Interviewer: The target is the cell wall galactomannoprotein from Penicillium.

Its sequence: MQFKLSTIVGLLAVASPALAVDAVSRIDGFTVLAKDVQTTANSIELTNALSKASDTIDRFYKLHNAERLAKNDLARKGEALAADQQQAACNSFTNYASAATDMLNTVKEKQVDVELVGKGYQMAAHLRALEGVNDDFADLLTELLAPSCGSSLADTIKDLDKLLTSTKKAYTYGLP

The starting minibinder: SERRRRRRERRREEAQALLEEMRANPDDGDDNPDLMKLFLDLAGDDPDDPEIWRLLFDYLASQ

Modelled complex:
Amino acid sequence: MQFKLSTIVGLLAVASPALAVDAVSRIDGFTVLAKDVQTTANSIELTNALSKASDTIDRFYKLHNAERLAKNDLARKGEALAADQQQAACNSFTNYASAATDMLNTVKEKQVDVELVGKGYQMAAHLRALEGVNDDFADLLTELLAPSCGSSLADTIKDLDKLLTSTKKAYTYGLP
Amino acid sequence: SERRRRRRERRREEAQALLEEMRANPDDGDDNPDLMKLFLDLAGDDPDDPEIWRLLFDYLASQ
């Protein structure tokens, strides 16, 4: 996989012990994964919906699993960040929120095709998983980044959570 | 802590939803292994919650 190989090479090129728990690097990884989900979801059409919905769900798992592992790693370390690192992480999270917004809008647009091939309940389960992990990660980010990011971070978190919850609810209730 | 209690309740609700979906969709190929993976992720996030493990054991006993 070109993406997986590129990600591994990028992490190995930067992966000193100090950078293994770097919030910026982890959040930038979420952005790459969210764009990958969006691209795969955007390719869903009725003629390919079973395989492409399945592919989209697999890539969606990679995103929320990466977020779950990053939350656990960063929470375990519990280290305060320097002010410039806080600002860089705020910028990275803003980029992630934008990519995740595009991803969620695309996943919502494709609901008919996903539901028609019987994958709606799997998608709902993965959206619930992302919602839960994102809630936990947002709490951690607020603690780590609040000195530098203040209300801008809070607004970004709130807007993303609203869209995520809305997208989850659409798939949970299914098509009328 | 109230926050920890709320998270535990949310995980229990999500775990129950996963098991209900798995019961409703038996032997459908890749879907149940995928949902079980999500369930085990939840269990790993709070390994001391006996309710999550009890839900799993009840599901396995019913198979």

Every structure and every effect on binding here is a computed prediction, not a measurement.

The first round is K37R, in the binder's second helix, where Lys37 rests against the target's Tyr61. Does binding survive intact?

Designer: Yes, and it's predicted to improve. Arg37 still lies against Tyr61, perhaps fitting the ring better with its flat guanidinium group. Elsewhere, binder Glu14 trades a hydrogen bond to target Ala129's backbone for a salt bridge with Arg128, and binder Asp45 gains a hydrogen bond to target Asn72. This becomes the baseline.

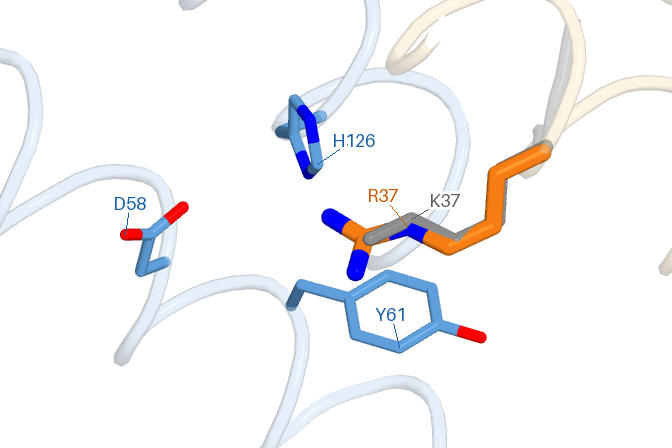
K37R, with the old side chain gray, the new one orange, and target Asp58, Tyr61 and His126 blue. The close-ups each come from a single predicted structure, whose polar contacts are dashed; the description keeps to bonds found in a majority of the models.

Interviewer: In the binder's first helix, Arg3 and Glu14 form salt bridges with target Glu143 and Arg128, while its Arg37 meets Tyr61. Does R3Q+E14D+R37N weaken or strengthen the association?

Designer: Weakens it, by prediction. Gln3 hydrogen-bonds to target Asp139, Asp14 touches Arg128 without the bridge, and Asn37 has no stable partner. Binder Asp34 also loses its hydrogen bonds. The shorter side chains may lack reach, but I can't single one out.

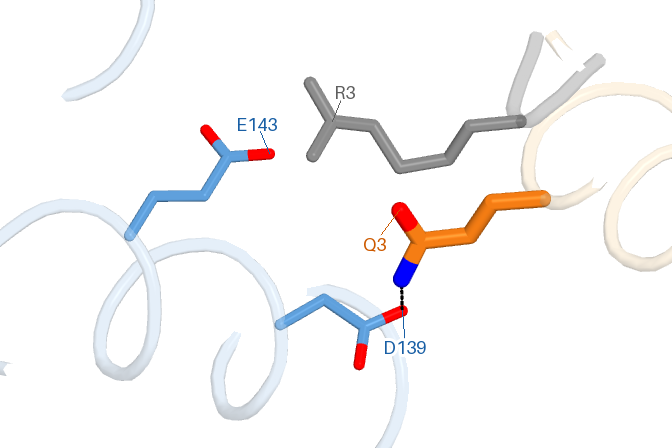
R3Q beside target Asp139 and Glu143.

Interviewer: Binder Arg7, also in the first helix, pairs with target Asp136, as Glu14 does with Arg128. Is binding preserved in R7I+E14Y?

Designer: No, predicted binding is greatly reduced. Ile7 still touches Asp136, and Tyr14 lies against target Arg128 and Ala129, hydrogen-bonding to Ala125's backbone. But both salt bridges go, along with binder Glu21's bridge to Arg128, and the new contacts apparently don't compensate.

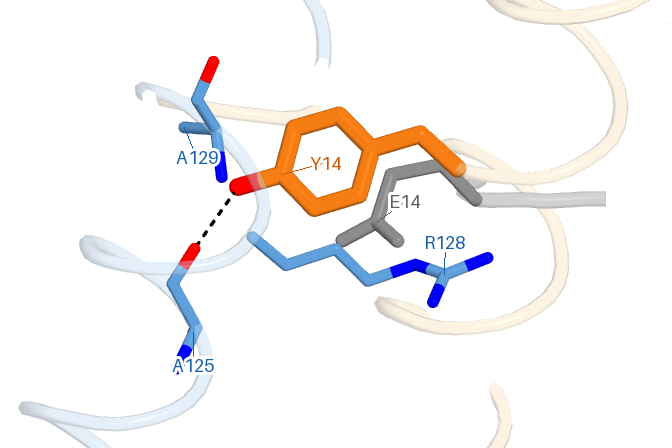
E14Y with target Ala125, Arg128 and Ala129.

Interviewer: Binder Glu14 and Glu21 both pair with target Arg128, and Leu38, in the second helix, sits against target Tyr61, Ala125 and His126. Would E14R+E21K+L38I be an upgrade?

Designer: No, a large predicted downgrade, with no reliable placement of the binder. Positive charges facing Arg128 plausibly repel it, though this round doesn't separate the mutations.

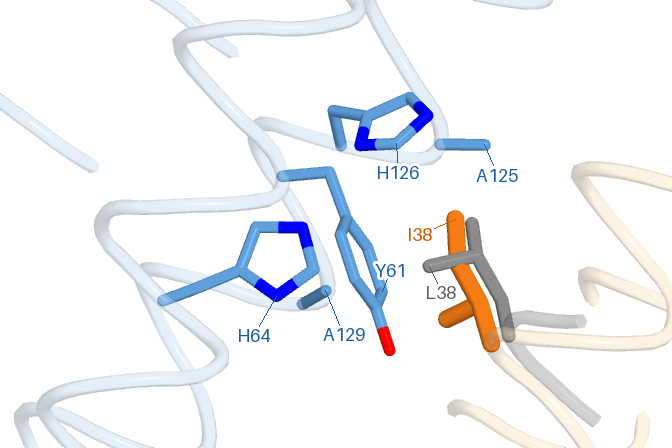
L38I among target Tyr61, His64, Ala125, His126 and Ala129.

Interviewer: Early in the binder's second helix, Asp31 bridges to target Lys119 and contacts Tyr121 and Gln122, while Asp34 hydrogen-bonds to target Gln122 and His126. What's your best estimate for D31H+D34Q?

Designer: Much weaker binding, by this estimate. The complex is too uncertain to read contacts from. Replacing both small acids with bulkier groups may disrupt that polar network.

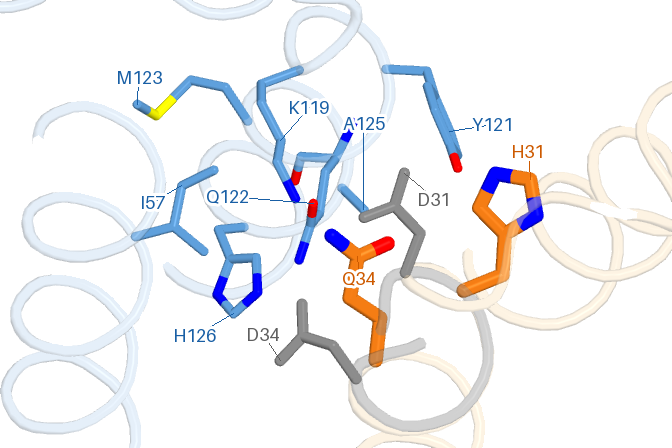
D31H+D34Q laid onto the baseline's pose, near target Lys119, Tyr121, Gln122 and His126.

Interviewer: Arg10, in the binder's first helix, pairs with target Asp136, and Asn25, in its loop, touches target Tyr121. Is binding lost with R10Q+N25D?

Designer: Yes, predicted binding declines sharply, and no dependable arrangement emerges. Losing Arg10's salt bridge is a reasonable suspect, but the loop's added negative charge could also matter.

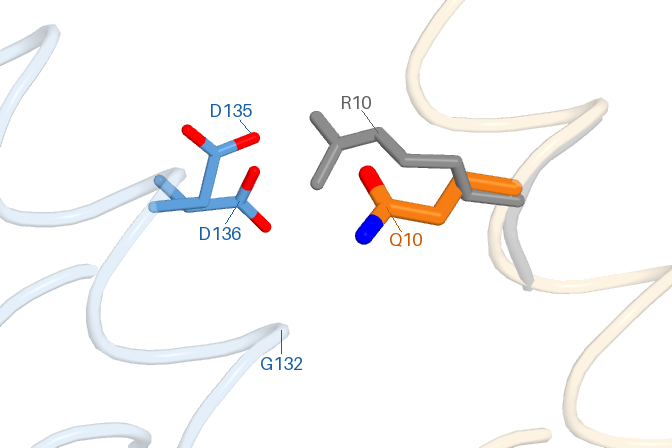
R10Q laid onto the baseline's pose, near target Gly132, Asp135 and Asp136.

Interviewer: Binder Ala17, in the first helix, grazes target Arg128. Asp34 bonds to target Gln122 and His126, and Arg37 meets target Tyr61. Does binding survive A17E+D34N+R37H intact?

Designer: No, it's predicted to weaken. Glu17 gains a salt bridge to Arg128, but binder Glu14 loses its own. His37 stays on Tyr61, while Asn34 keeps only faint contacts. One bridge seems merely to replace another, leaving the lost hydrogen bonds uncompensated.

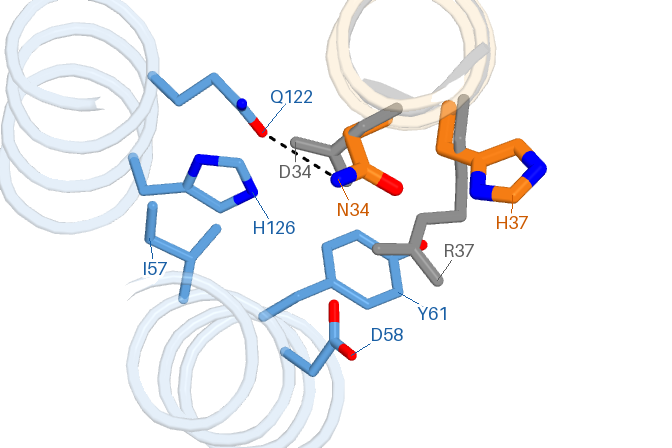
D34N+R37H with target Ile57, Asp58, Tyr61, Gln122 and His126.

Interviewer: Binder Asn25 touches target Tyr121, and binder Asp31 hydrogen-bonds to that tyrosine and bridges to Lys119. Does N25H+D31G weaken or strengthen the association?

Designer: Strengthens it, in the prediction. His25 lies against Tyr121, and Gly31 hardly reaches the target. Binder Glu14 and Glu21 lose their bridges to Arg128, but Glu21 now meets Tyr121, and binder Leu35 gains contact with target Gln122 and Ala125. Closer packing may outweigh the lost charge pairs. Both mutations join K37R in the baseline.

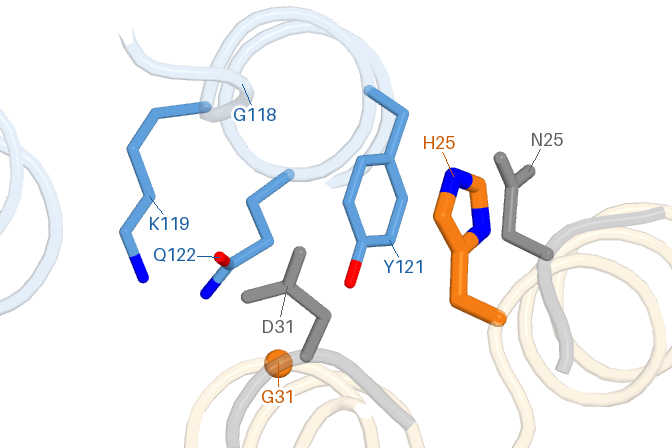
N25H+D31G with target Gly118, Lys119, Tyr121 and Gln122.

Interviewer: In the binder's second helix, Asp30 brushes target Lys119 and Gln122, and Gly44 has no consistent partner. Is binding preserved in D30E+G44D?

Designer: No, it's predicted to fall steeply, with no trustworthy bound position. Neither original residue does much at the interface, so the contacts don't explain this.

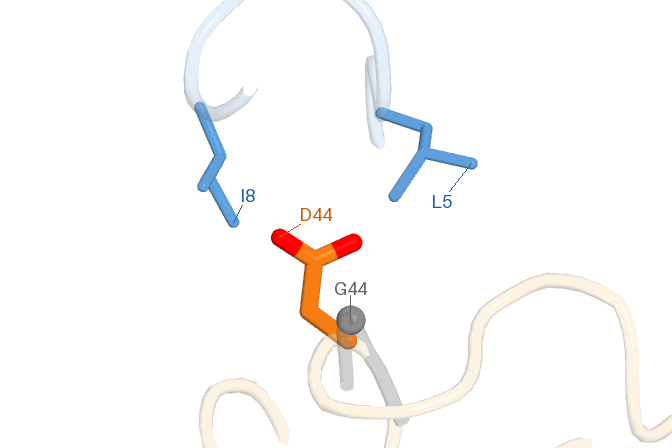
G44D laid onto the baseline's pose, with target Leu5 and Ile8.

Interviewer: Binder Leu38 nestles against target Tyr61, Ala125 and His126. Suppose someone swaps in L38V. Is that an upgrade?

Designer: No, more of a wash, as modelled. Val38 touches target Tyr61 and His64, and new polar contacts appear, including binder Arg37 with target Asp58 and binder Asp45 with target Lys71. These may offset the smaller side chain. The baseline keeps leucine.

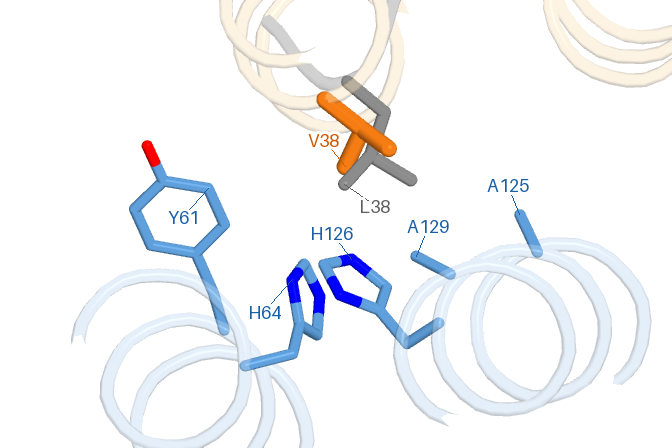
L38V among target Tyr61, His64, Ala125, His126 and Ala129.

Interviewer: In this baseline, binder Arg3 pairs with target Asp139, Arg11 on the same helix sits near the target's like-charged Lys71, and Asp34 bonds to target Gln122 and His126. How do you estimate R3L+R11K+D34T affects binding?

Designer: It weakens it greatly, by this estimate, and the binder's placement becomes uncertain. Leucine can't form a salt bridge, threonine may miss aspartate's hydrogen bonds, and lysine keeps the positive charge near Lys71. Their individual effects are unresolved.

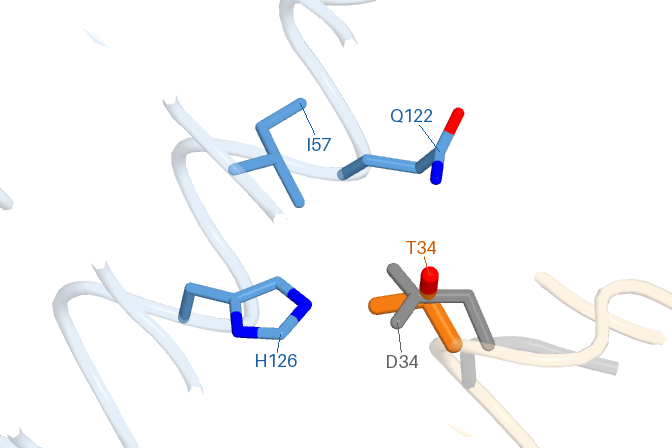
D34T laid onto the baseline's pose, near target Ile57, Gln122 and His126.

Interviewer: Binder Glu14 now rests on target Arg128 and Ala129 without a salt bridge. Is binding lost with E14W?

Designer: No, it's predicted to be preserved. Trp14 keeps those contacts and adds target Ala125 and Leu175. The position seems to tolerate bulk without profiting from it, so Glu14 stays.

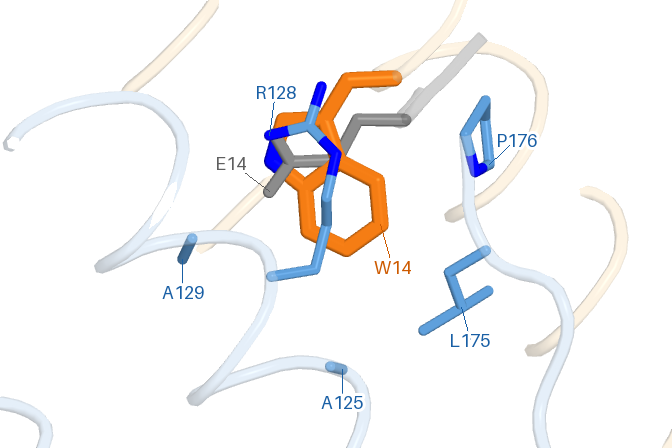
E14W with target Ala125, Arg128, Ala129, Leu175 and Pro176.

Interviewer: Asp45, late in the binder's second helix, bridges to target Arg68 and hydrogen-bonds to Asn72. Does binding survive D45N intact?

Designer: No, computed binding weakens. Asn45 still touches Arg68 but makes neither polar link. Since the two side chains are nearly the same size, the charge probably matters here.

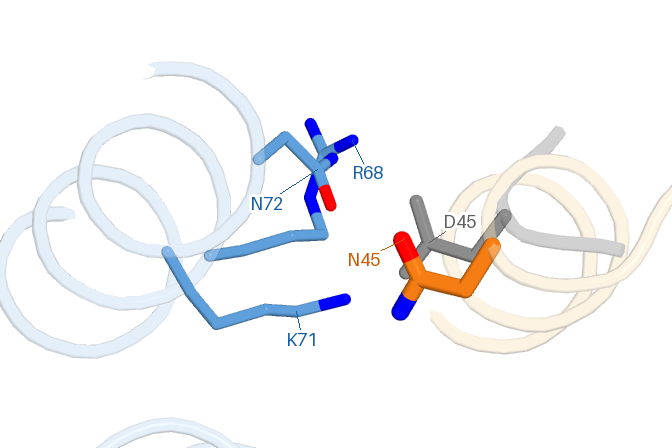
D45N beside target Arg68, Lys71 and Asn72.

Interviewer: Binder Asp34 hydrogen-bonds to target Gln122 and His126. Does D34L alone weaken or strengthen the association?

Designer: Weakens it, as modelled. Leu34 only skims those residues and target Ile57 and Asp58. Despite new salt bridges elsewhere, this spot appears to need hydrogen bonds that leucine can't supply. That fits the earlier variants too, where even asparagine fails to keep them.

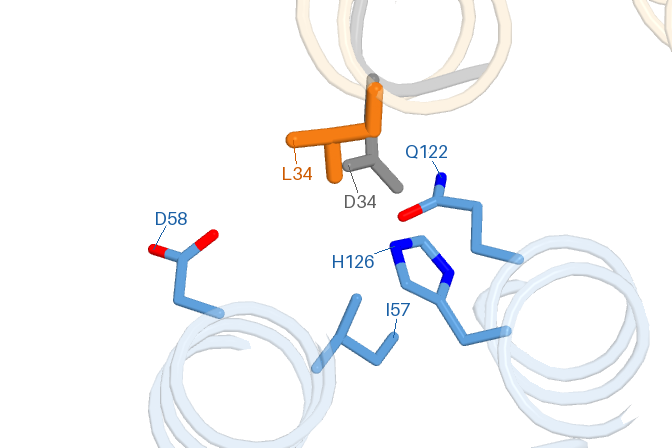
D34L with target Ile57, Asp58, Gln122 and His126.

Interviewer: Asp28, in the binder's loop, hydrogen-bonds to target Tyr121. In its second helix, Asp41 and Asp45 both bridge to target Arg68, and bond to Tyr61 and Asn72 respectively. Is binding preserved in D28H+D41E+D45N?

Designer: No, it's heavily reduced in the prediction. His28 makes no lasting contact, Glu41 keeps the Tyr61 bond but loses its bridge, and Asn45 only brushes the target. Arg68 loses both acidic partners, which may be why this fares worse than D45N alone, although the loop mutation could contribute.

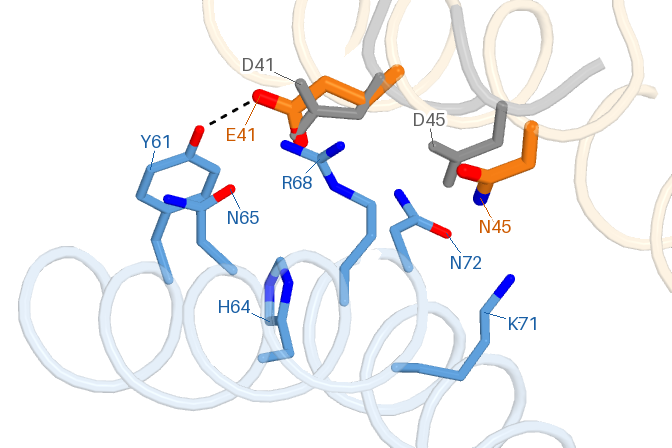
D41E+D45N with target Tyr61, His64, Asn65, Arg68, Lys71 and Asn72.

Interviewer: Back to binder Leu38, against target Tyr61, Ala125 and His126. Would L38I alone be an upgrade?

Designer: No, predicted binding is about the same, and leucine stays. Ile38 keeps the same partners, as suits a similar hydrophobic side chain. That points toward the charge reversals as the trouble in round four, though the baseline there differs.

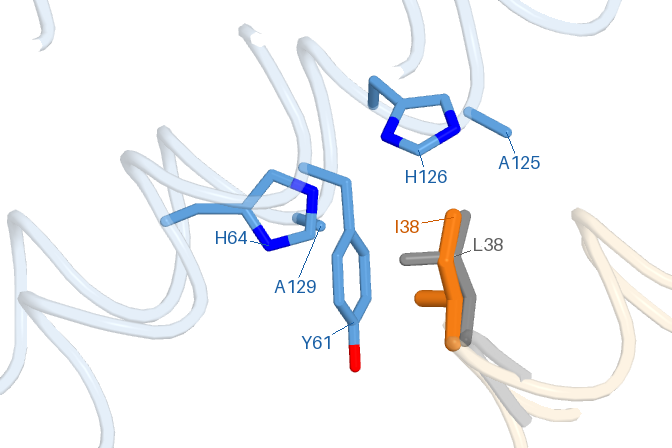
L38I with target Tyr61, His64, Ala125, His126 and Ala129.

Interviewer: In the binder's first helix, Glu13 and Ala17 graze target Arg128, and Glu21 leans on target Tyr121. What's your best estimate for E13D+A17S+E21A?

Designer: Stronger binding, by this estimate. Ser17 hydrogen-bonds to Arg128, Asp13 remains marginal, and Ala21 scarcely reaches Tyr121. The small hydroxyl plausibly suits the arginine, but no variant isolates it. All three enter the baseline.

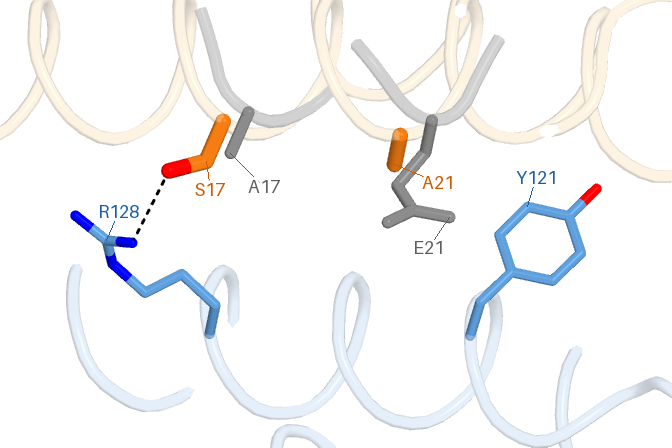
A17S+E21A beside target Tyr121 and Arg128.

Interviewer: Binder Arg10 pairs with target Asp136, while Glu20 in the same helix and Asp27 in the loop have no regular partners. Is binding lost with R10G+E20A+D27G?

Designer: Yes, predicted binding drops severely, leaving no convincing complex. Gly10 removes the salt bridge and may loosen the helix. Both variants lacking Arg10 fare badly, though each carries other mutations.

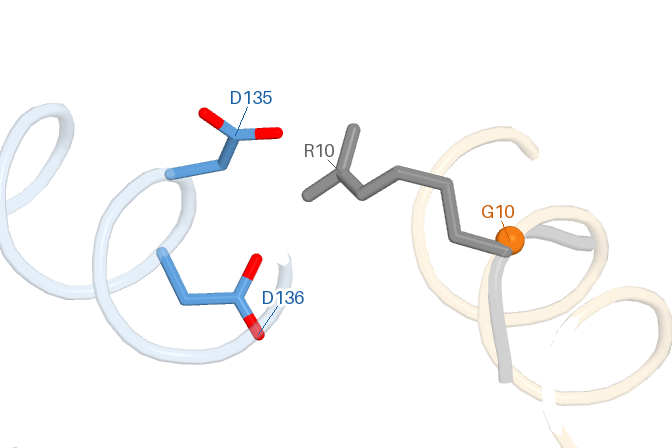
R10G laid onto the baseline's pose, near target Asp135 and Asp136.

Interviewer: Which design comes out best overall?

Designer: The one carrying E13D+A17S+E21A+N25H+D31G+K37R. It's predicted to bind far better than the start, with a confidently modelled interface.

Its sequence: SERRRRRRERRRDEAQSLLEAMRAHPDDGDGNPDLMRLFLDLAGDDPDDPEIWRLLFDYLASQ

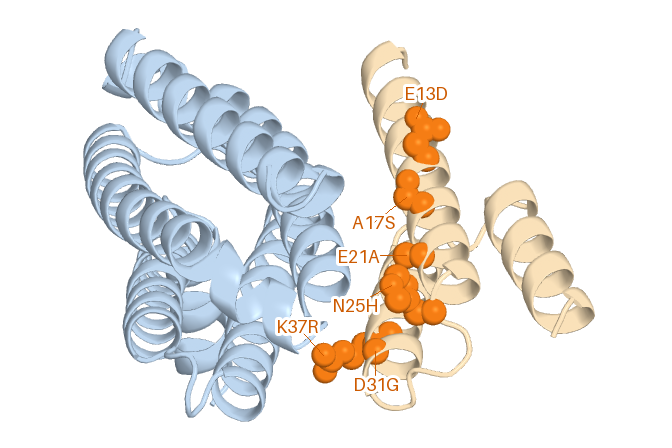
The whole final complex, with the target pale blue, the binder pale orange, and side chains that differ from the start as orange spheres.

Interviewer: So what does this target want from a binder?

Designer: The predictions favor a hydrophobic center surrounded by matched charges and hydrogen bonds. Binder Leu35 and Leu38 together cover target Tyr61, Tyr121, Gln122, Ala125 and His126, with isoleucine or valine tolerated at 38. At binder position 37, arginine is preferred to lysine against Tyr61.

Around that center, they favor aspartate at binder position 34 for target Gln122 and His126, and at 45 for target Arg68 and Asn72, both supported by single mutations. Combined mutations suggest also keeping binder Asp41 by Arg68, Asp28 by Tyr121, and the arginines at 3, 7 and 10 facing target Asp136 and Asp139. In the binder, His25 with Gly31 is favored as a pair, and Asp13, Ser17 and Ala21 as a group, so small residues have a place near Tyr121 and Arg128.

The predictions discourage positive charges facing target Arg128, stripping the acids from around target Arg68, and giving up binder Asp34's hydrogen bonds. Extra contact alone isn't enough, either: tryptophan at binder position 14 touches more of the target with no expected gain in binding.